# Recognizing a strand and helix surface on molybdopterin molybdotransferase

This site on molybdopterin molybdotransferase from Tylenchoidea mixes nonpolar side chains with charged groups and exposed backbone. A binder must cover the former while compensating the latter for any water they lose.

Target: MNLKKFSHNISNLSEFKFSDMRFSVLTVSDSSSQNPSLDKSGPLLIELFSNSLKFIEKAQLIDYKIVPDDKKEIVGYLRNNTTKVDCILTTGGTGFAKRDVTPEATKEVIERECPGIVTSLLVGGLRSTPFAALTRLAAGIAGNCLIINLPGSPKAVQEGFVILEEILPHAISLLKEDFDEIKKDHENISL

Starting minibinder, 86 residues: SRIMTDEEQEKLIELAVKFLKEHGASDELAEKYREKMQKSAREGMKGKPFEEVAIVYKIYFKQFVKRYGVNISPEEIEKFFEEFKQ

Co-folded model of the target and the binder:
């Protein structure tokens, strides 16, 4: 799909709605939980989304937290925050190590999976390195909150941001209680 | 780890407001920063570990300086936040 044509088609359908985003960032890292200054990926996520112009208003950070690679702490954070924000972005705990449990914690909390988001992140990562195949990600919906795992490296965060920046404004709009407006947009827009 | 108290957050906000004004920010611009950071403190950063709050404040301060063209270098910003932590 040509991005210019897609953007042009959206502007021609004036009823298409993009949303702002209230978000939180969770870094999952044993080392960063002991020394927060070691976290390079959580702060990068905050910077990238807070500066993005793709949201109606700039995305607003509500919370930033670092937890160890511990399933109960991850689940506790996710459950506590799904009522506070539109989106929870996690980084770390997505590899093959025994303590890499972020996807499992995420699956325990979400009610509906979002495999298209995971596929998009994996495809994007694979364009940079075959080792992106070694990441284990989950994404899904809990209540009205979207939860998305990202790998722990700053490079993977930057690559994931490029993908998510294009889809999250509309995804958040779909999750908010403007369903009748979104339904009308879907009927007017050929997907 | 050590919690940044509400008093410490307010002190950091007021020191950052002063820092902006000392580098040419108008009273209006400095007030915009204060209001934004006071709201952020109330909504999301109460009872949080000191280092996590300091990281968020530094990110927002850097963004504010860049967005509004305040004449503060990255090195001066790093020094300001390091001195506060001590």
């Amino acid at each position: 799909m040509n991005l210019k044509k897609f953007s042009h088609n959206i502007s021609n359908l004036s009823e298409f709605k993009f949303s702002d985003m209230r978000f939180s960032v969770l870094t999952v890292s044993d080392s960063s939980s002991q020394n927060p200054s070691l976290d390079k990926s959580g702060p990068l996520l905050i910077e990238l989304f807070s500066n993005s112009l793709k949201f109606i208003e700039k995305a607003q950070l509500i919370d930033y937290k670092i937890v160890p690679d511990d399933k109960k702490e991850i689940v506790g954070y996710l459950r506590n925050n799904t009522t506070k924000v539109d989106c929870i972005l996690t980084t770390g705990g997505t590899g093959f190590a025994k303590r890499d449990v972020t996807p499992e914690a995420t699956k325990e909390v979400i009610e509906r999976e979002c495999p298209g988001i995971v596929t998009s992140l994996l495809v994007g990562g694979l364009r940079s390195t075959p080792f992106a195949a070694l990441t284990r990600l989950a994404a899904g919906i809990a209540g009205n909150c979207l939860i998305i795992n990202l790998p722990g490296s700053p490079k993977a965060v930057q690559e994931g941001f490029v993908i998510l920046e294009e889809i999250l404004p509309h995804a958040i709009s779909l999750l908010k209680e403007d369903f009748d407006e979104i339904k009308k947009d879907h009927e007017n827009i050929s997907l | 780890s050590r919690i940044m108290t509400d008093e410490e957050q307010e002190k950091l906000i007021e020191l950052a407001v002063k820092f902006l004004k000392e580098h040419g920010a108008s009273d209006e611009l400095a007030e915009k920063y204060r209001e934004k950071m006071q709201k952020s403190a109330r909504e999301g950063m109460k009872g949080k570990p000191f280092e996590e709050v300091a990281i968020v404040y530094k990110i927002y301060f850097k963004q504010f300086v860049k967005r509004y063209g305040v004449n503060i270098s990255p090195e001066e910003i790093e020094k300001f936040f390091e001195e506060f932590k001590q």

The binder engages mainly through helix 3. Its Ile55, Val56 and Ile59 cover a patch formed by target Pro36, Pro43, Ile46, Leu61 and Tyr64, while its Glu52 and Tyr60 hydrogen-bond to the backbone of target Ile66 and Leu61, respectively. All structures and binding outcomes here are computer predictions, not measurements.

## Trial 1

With K39I, E52R, Y60R and R67N, the binder is predicted to bind much more weakly than the starting design, which remains the running best. No reliable pose emerges. Both binder residues that hydrogen-bond to the target backbone are replaced, a plausible source of the loss.

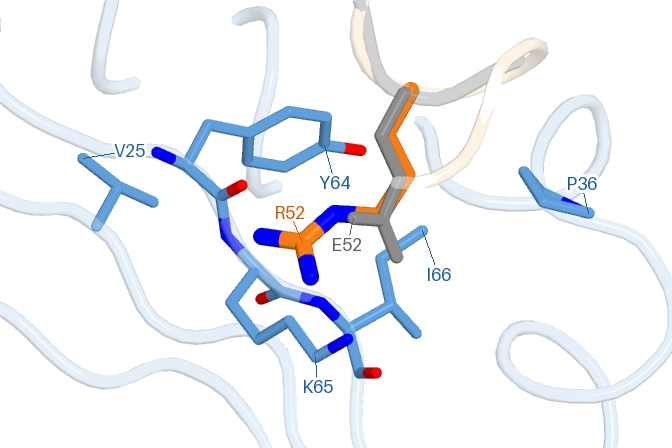
E52R overlaid on the earlier pose, with the old side chain gray, the new one orange, and target residues, including Tyr64, Lys65 and Ile66, blue. These views use one predicted model apiece and draw its polar contacts as dashes; a bond that most other predictions lack is treated as absent in the text.

## Trial 2

V56S and Q63N are predicted to weaken binding, and the variant's placement is uncertain. Binder Val56 ordinarily rests against target Leu61 and Tyr64, which a small, polar serine would probably cover poorly. Shortening binder Gln63 may also loosen its contact with target Asn51.

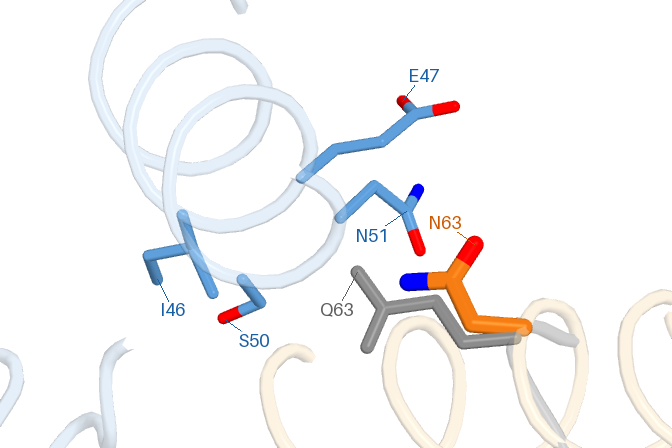
Q63N overlaid on the earlier pose, near target Ser50 and Asn51.

## Trial 3

After P49D, E52W, Y60I and Q63L, predicted binding is weaker. Without a dependable pose, the explanation is tentative: helix 3 gains hydrophobicity, but gives up the carboxylate and hydroxyl that can pair with the target backbone.

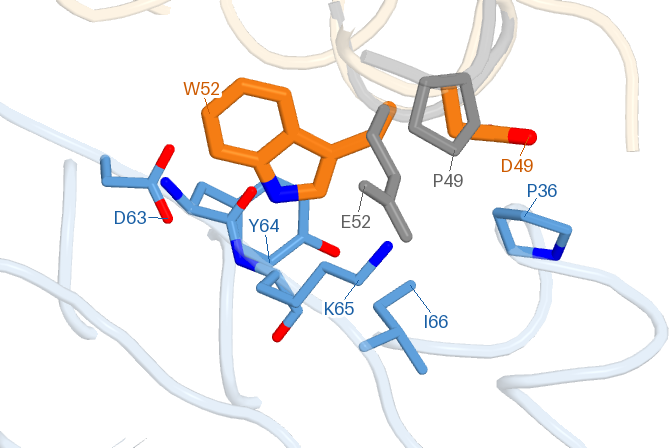
E52W and P49D overlaid on the earlier pose, near target Pro36 and Asp63 through Ile66.

## Trial 4

E43V with E52R is predicted to weaken binding greatly, leaving no trustworthy pose. In the running best, binder Glu43 only grazes target Gln60, whereas binder Glu52 lies along target Tyr64, Lys65 and Ile66. Reversing a charge beside that lysine seems the likelier cause.

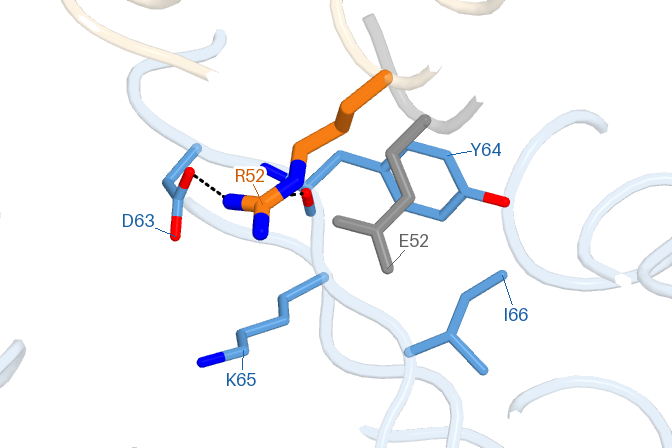
E52R beside target Asp63 through Ile66.

## Trial 5

The variant carrying K39T, G44K, E52Y and Q63N is predicted to bind much more weakly and cannot be placed reliably. Besides losing Glu52, the binder acquires a long lysine where its Gly44, in helix 2, skims target Ile62 and Asp63. Crowding there may add to the cost.

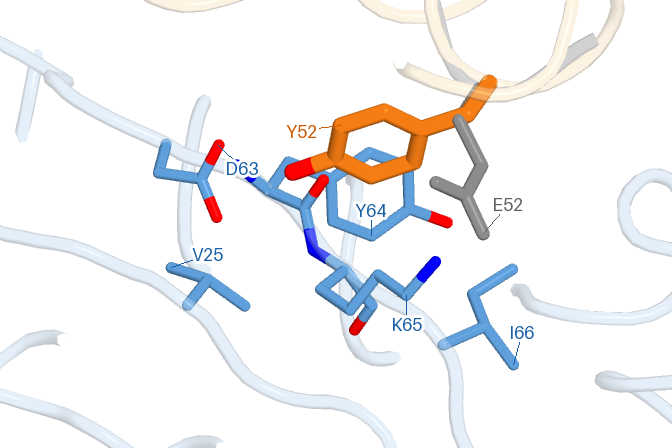
E52Y overlaid on the earlier pose, near target Tyr64, Lys65 and Ile66.

## Trial 6

K39R, E51D, E52I and I55S make predicted binding far weaker. The new contacts are unknown, but an isoleucine side chain cannot hydrogen-bond to target Ile66. Serine would also offer little of the surface that binder Ile55 presents to target Pro36, Pro43 and Tyr64.

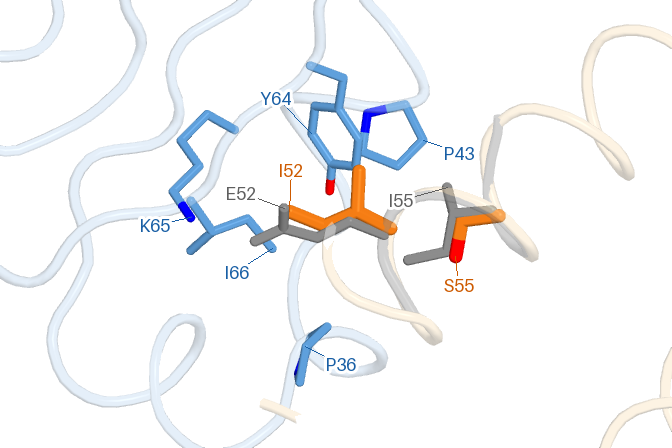
E52I and I55S overlaid on the earlier pose, near target Pro36, Pro43, Tyr64 and Ile66.

## Trial 7

Together, S1D, E52R, Q63A and Y68F are predicted to weaken binding, with no settled pose. Binder Ser1 and Tyr68 have no lasting target contact in the running best, so suspicion falls on replacing its Glu52 and Gln63. The contacts do not explain why the loss is milder than in earlier E52R variants.

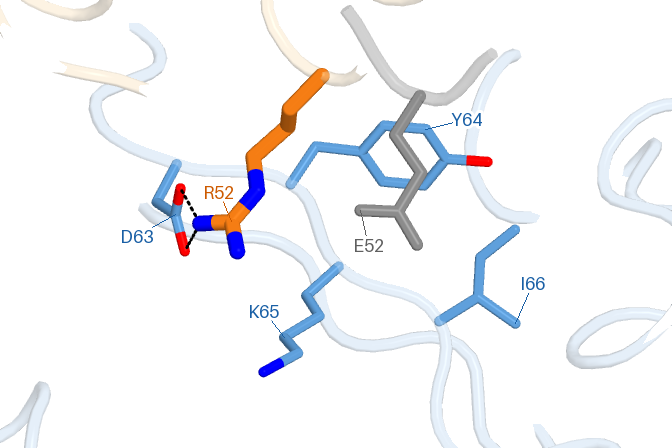
E52R with target Asp63, Tyr64, Lys65 and Ile66.

## Trial 8

With K48M, I55T, V56I and R67K, predicted binding is much weaker and the geometry doubtful. Methionine cannot keep the salt bridge from binder loop residue Lys48 to target Asp63. Threonine preserves the branching of binder Ile55 but is smaller and polar, probably a poor match for the target's proline and tyrosine rings.

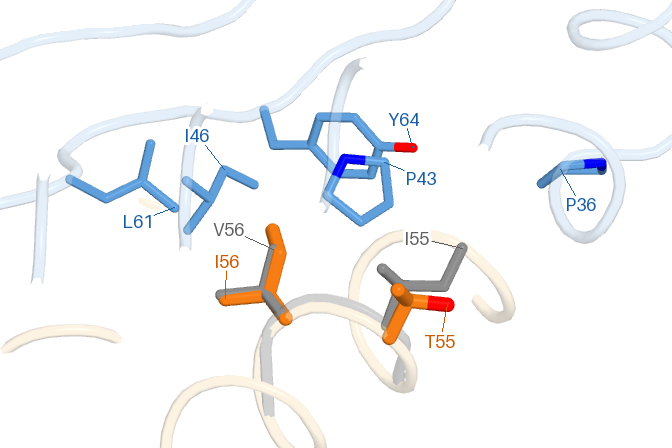
V56I and I55T overlaid on the earlier pose, near target Pro43, Leu61 and Tyr64.

## Trial 9

G44T, E52R, Y60L and Q63M are predicted to weaken binding sharply, so the starting design still stands. No convincing pose is found. As in trials 1 and 3, the binder loses Glu52 and Tyr60 together, presumably along with their hydrogen bonds.

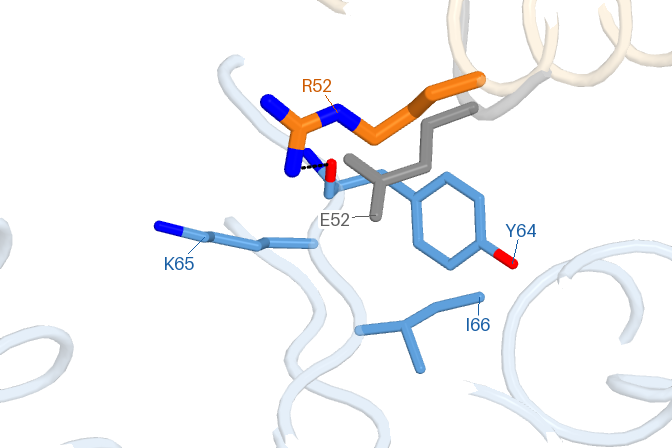
E52R next to target Tyr64, Lys65 and Ile66.

## Trial 10

Q38E, E43D, M45F and I59V are predicted to strengthen binding, and all four enter the running best. The first three, in helix 2 and the following loop, make no persistent target contact.

Binder Val59 keeps isoleucine's contacts with target Pro43 and Ile46 and adds target Glu47. The shorter side chain may seat more comfortably against that helix, though its contribution is not isolated. Binder Tyr60 loses its hydrogen bond to target Leu61, suggesting that this bond is dispensable.

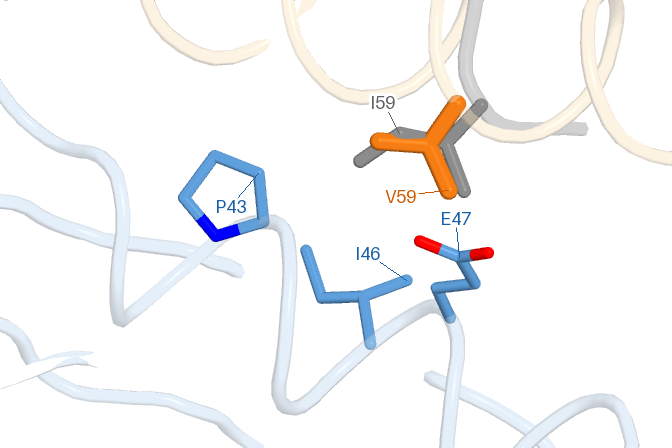
I59V with target Pro43, Ile46 and Glu47.

## Trial 11

Adding E51N, E52R, I55M and V59A gives far weaker predicted binding than the new running best. The pose is unresolved. Beyond the charge reversal, the binder exchanges two branched side chains facing target Pro43 for flexible methionine and small alanine, which may fit less snugly.

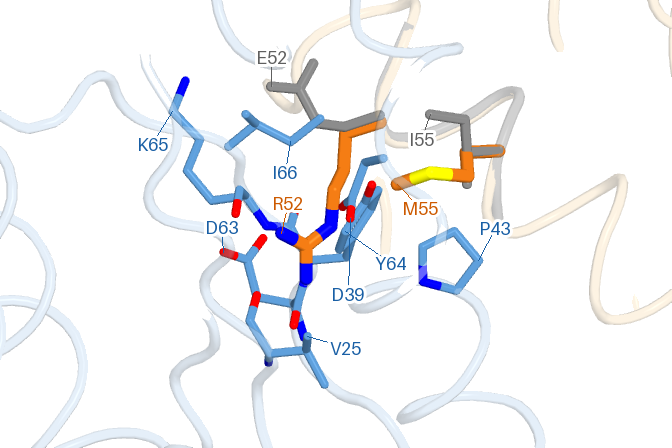
I55M and E52R overlaid on the earlier pose, near target Pro43, Tyr64, Lys65 and Ile66.

## Trial 12

A binder with G44S, K48M, V59I and F80L is predicted to bind much more weakly and has no reliable placement. V59I restores a residue that the starting interface accommodates, and binder Phe80, in helix 4, makes no sustained target contact. Losing the salt bridge to target Asp63 is a plausible cause, as is crowding where binder Gly44 brushes target Ile62.

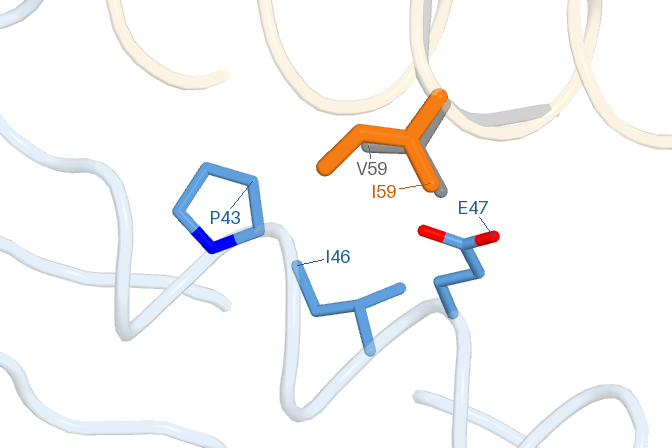
V59I overlaid on the earlier pose, near target Pro43, Ile46 and Glu47.

## Trial 13

P49D, V59R, Y60H and Q63H leave predicted binding far weaker, with an uncertain pose. Although arginine at binder position 59 might reach target Glu47, it would bring bulk and charge against nonpolar target Pro43 and Ile46, probably at a net cost.

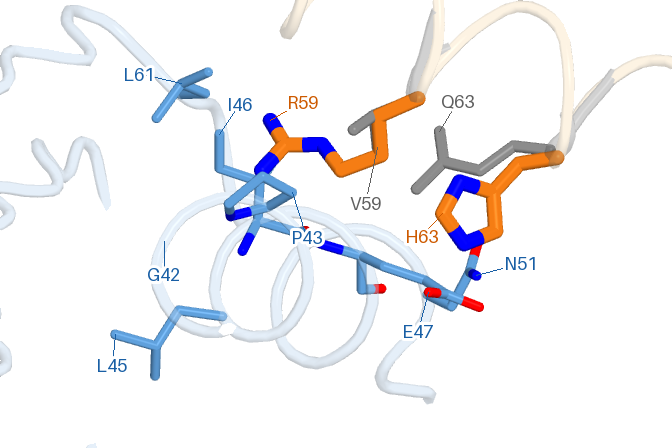
V59R and Q63H overlaid on the earlier pose, near target Pro43, Ile46, Glu47 and Asn51.

## Trial 14

E51D, E52Y, Y60L and Q63A are predicted to weaken binding. Binder Tyr52 lies against target Pro36, Lys65 and Ile66 but lacks glutamate's hydrogen bond to the backbone. Binder Asp51 loses hold of target Pro36, and binder Leu60 leaves target Leu61, merely grazing target Ile46 and Ser50. A new salt bridge from binder Lys32 to target Glu57 apparently cannot offset these losses.

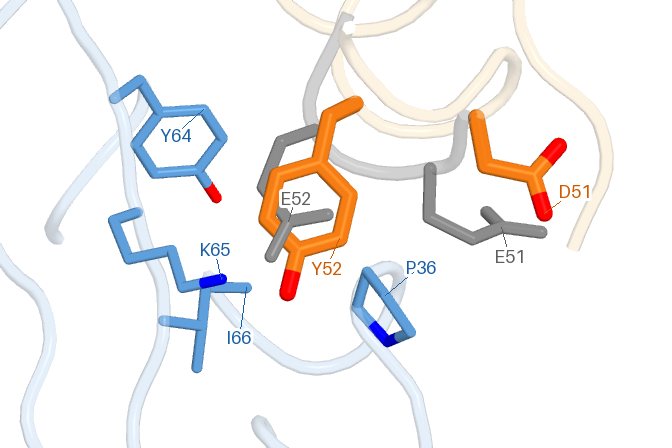
E52Y and E51D with target Pro36, Tyr64, Lys65 and Ile66.

## Trial 15

With P49D and A54L, the binder is predicted to bind more tightly and becomes the running best. Neither its loop Asp49 nor its helix 3 Leu54 steadily touches the target. The old proline's glancing contact with target Lys65 disappears, and binder Arg67 approaches the like-charged target Lys58. These contacts do not explain the gain, which may arise within the binder's own fold.

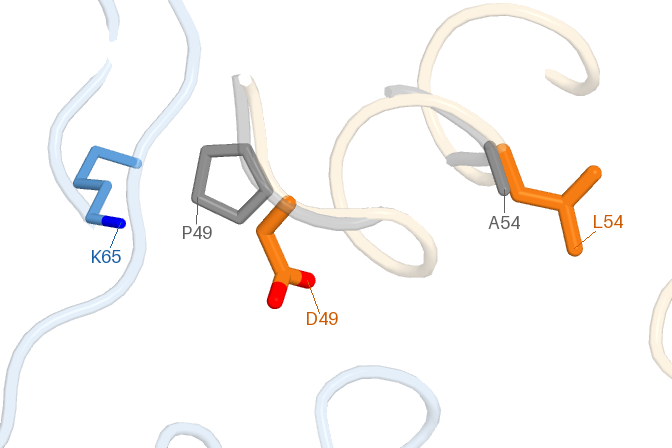
P49D and A54L with target Lys65.

## Trial 16

After F19L, A41V, E51L and Y60Q, predicted binding is stronger, and all four mutations are carried forward. Binder Leu19 and Val41, in helices 1 and 2, make no lasting target contact. Binder Leu51 covers target Ser37 as well as Pro36, whose ring plausibly suits leucine better than glutamate. Binder Gln60 restores the hydrogen bond to the backbone of target Leu61.

The pose also shifts, so credit cannot go to any one mutation. Binder Lys48 gains a hydrogen bond to the backbone of target Tyr64, binder Ser1 reaches target Pro36, and binder Ile55 trades that proline for target Ile46. Binder Val56 and Val59 release target Tyr64 and Pro43, respectively.

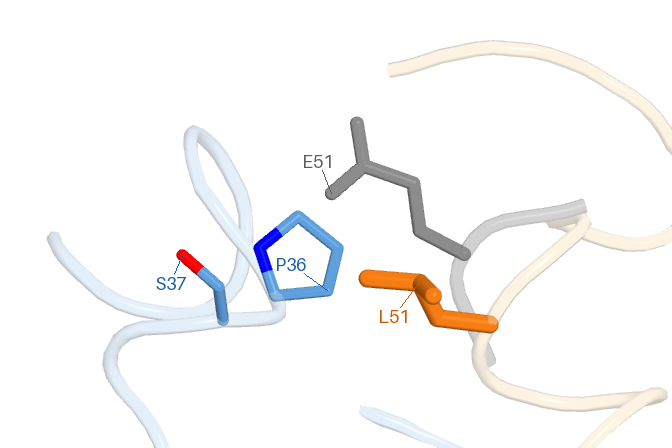
E51L with target Pro36 and Ser37.

## Trial 17

I55T, V59L, Q60L and Y68N are predicted to weaken binding greatly. Binder Thr55 no longer reaches target Ile46, binder Leu59 exchanges target Leu61 for Pro43, and binder Leu60 loses glutamine's hydrogen bond. Binder position 68 remains out of steady contact.

As the pose shifts, binder Lys48 loses its backbone bond, and binder Ser1 and Leu51 part from target Pro36 and Ser37, respectively. Binder Phe45 now meets target Ile62 and Asp63, and binder Val56 regains target Tyr64, but this packing seems inadequate compensation.

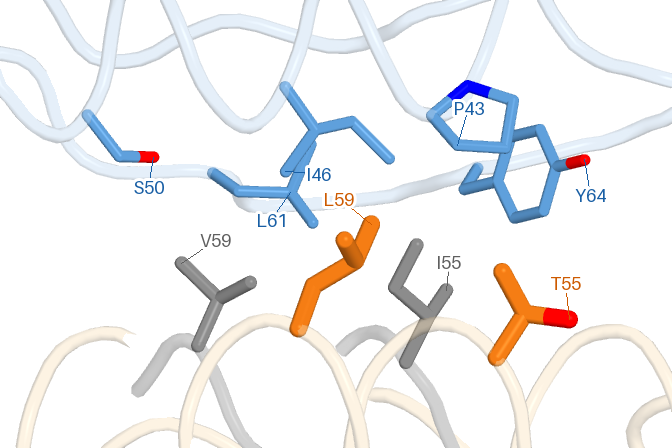
I55T and V59L with target Pro43, Ile46, Leu61 and Tyr64.

## Trial 18

With K46E, D49S, L51D and I55T, predicted binding is much weaker, and no dependable pose results. The first two mutations alter loop residues with little or no target contact. The others put smaller, polar groups opposite target Pro36, Pro43, Ile46 and Tyr64, probably sacrificing hydrophobic burial.

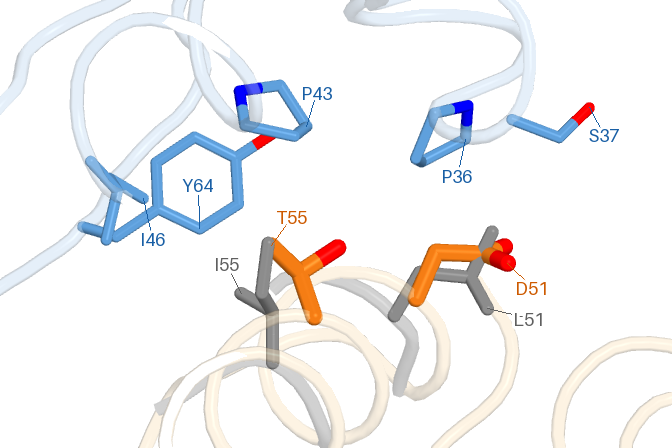
I55T and L51D with target Pro36, Ser37, Pro43, Ile46 and Tyr64.

## What this target wants from a binder

The best design overall comes from trial 16 and retains the mutations of trials 10 and 15. It has a confidently modelled interface and is predicted to bind far more tightly than the start.

Final sequence: SRIMTDEEQEKLIELAVKLLKEHGASDELAEKYREKMEKSVRDGFKGKDFLEVLIVYKVQFKQFVKRYGVNISPEEIEKFFEEFKQ

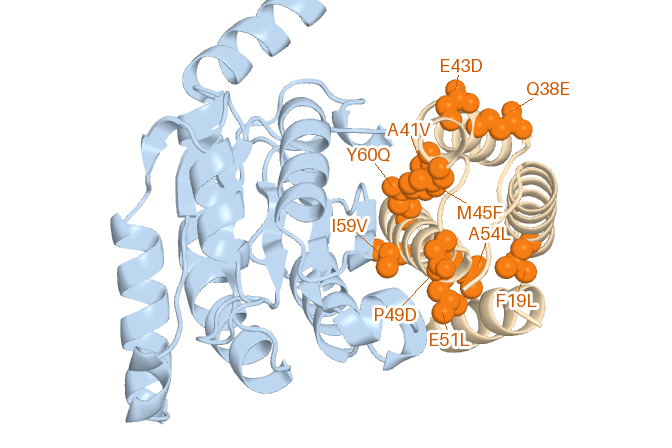
The final complex, with the target pale blue, the binder pale orange, and side chains that differ from the start as orange spheres.

Because mutations always come in groups, preferences at single positions are inferences. The predictions favor a nonpolar face on binder helix 3: Leu51 over target Pro36 and Ser37, and the binder's branched Ile55, Val56 and Val59 across target Pro43, Ile46, Leu61 and Tyr64.

Around this face, they favor polar side chains long enough to reach the target backbone. Binder Glu52 bonds to the backbone of target Ile66 and pairs with target Lys65, while binder Lys48 bonds to that of target Tyr64 and pairs with target Asp63. Binder Gln60 engages the backbone at target Leu61, and binder Gln63 does so at target Ser50 and Ala59. Binder Arg67 adds a salt bridge to target Glu57.

The predictions disfavor every tested variant that replaces binder Lys48, Glu52, Ile55 or Val56, or enlarges its Gly44. More broadly, they argue against putting small polar or bulky charged groups on the nonpolar patch, and against trading the surrounding hydrogen bonds for hydrophobic bulk.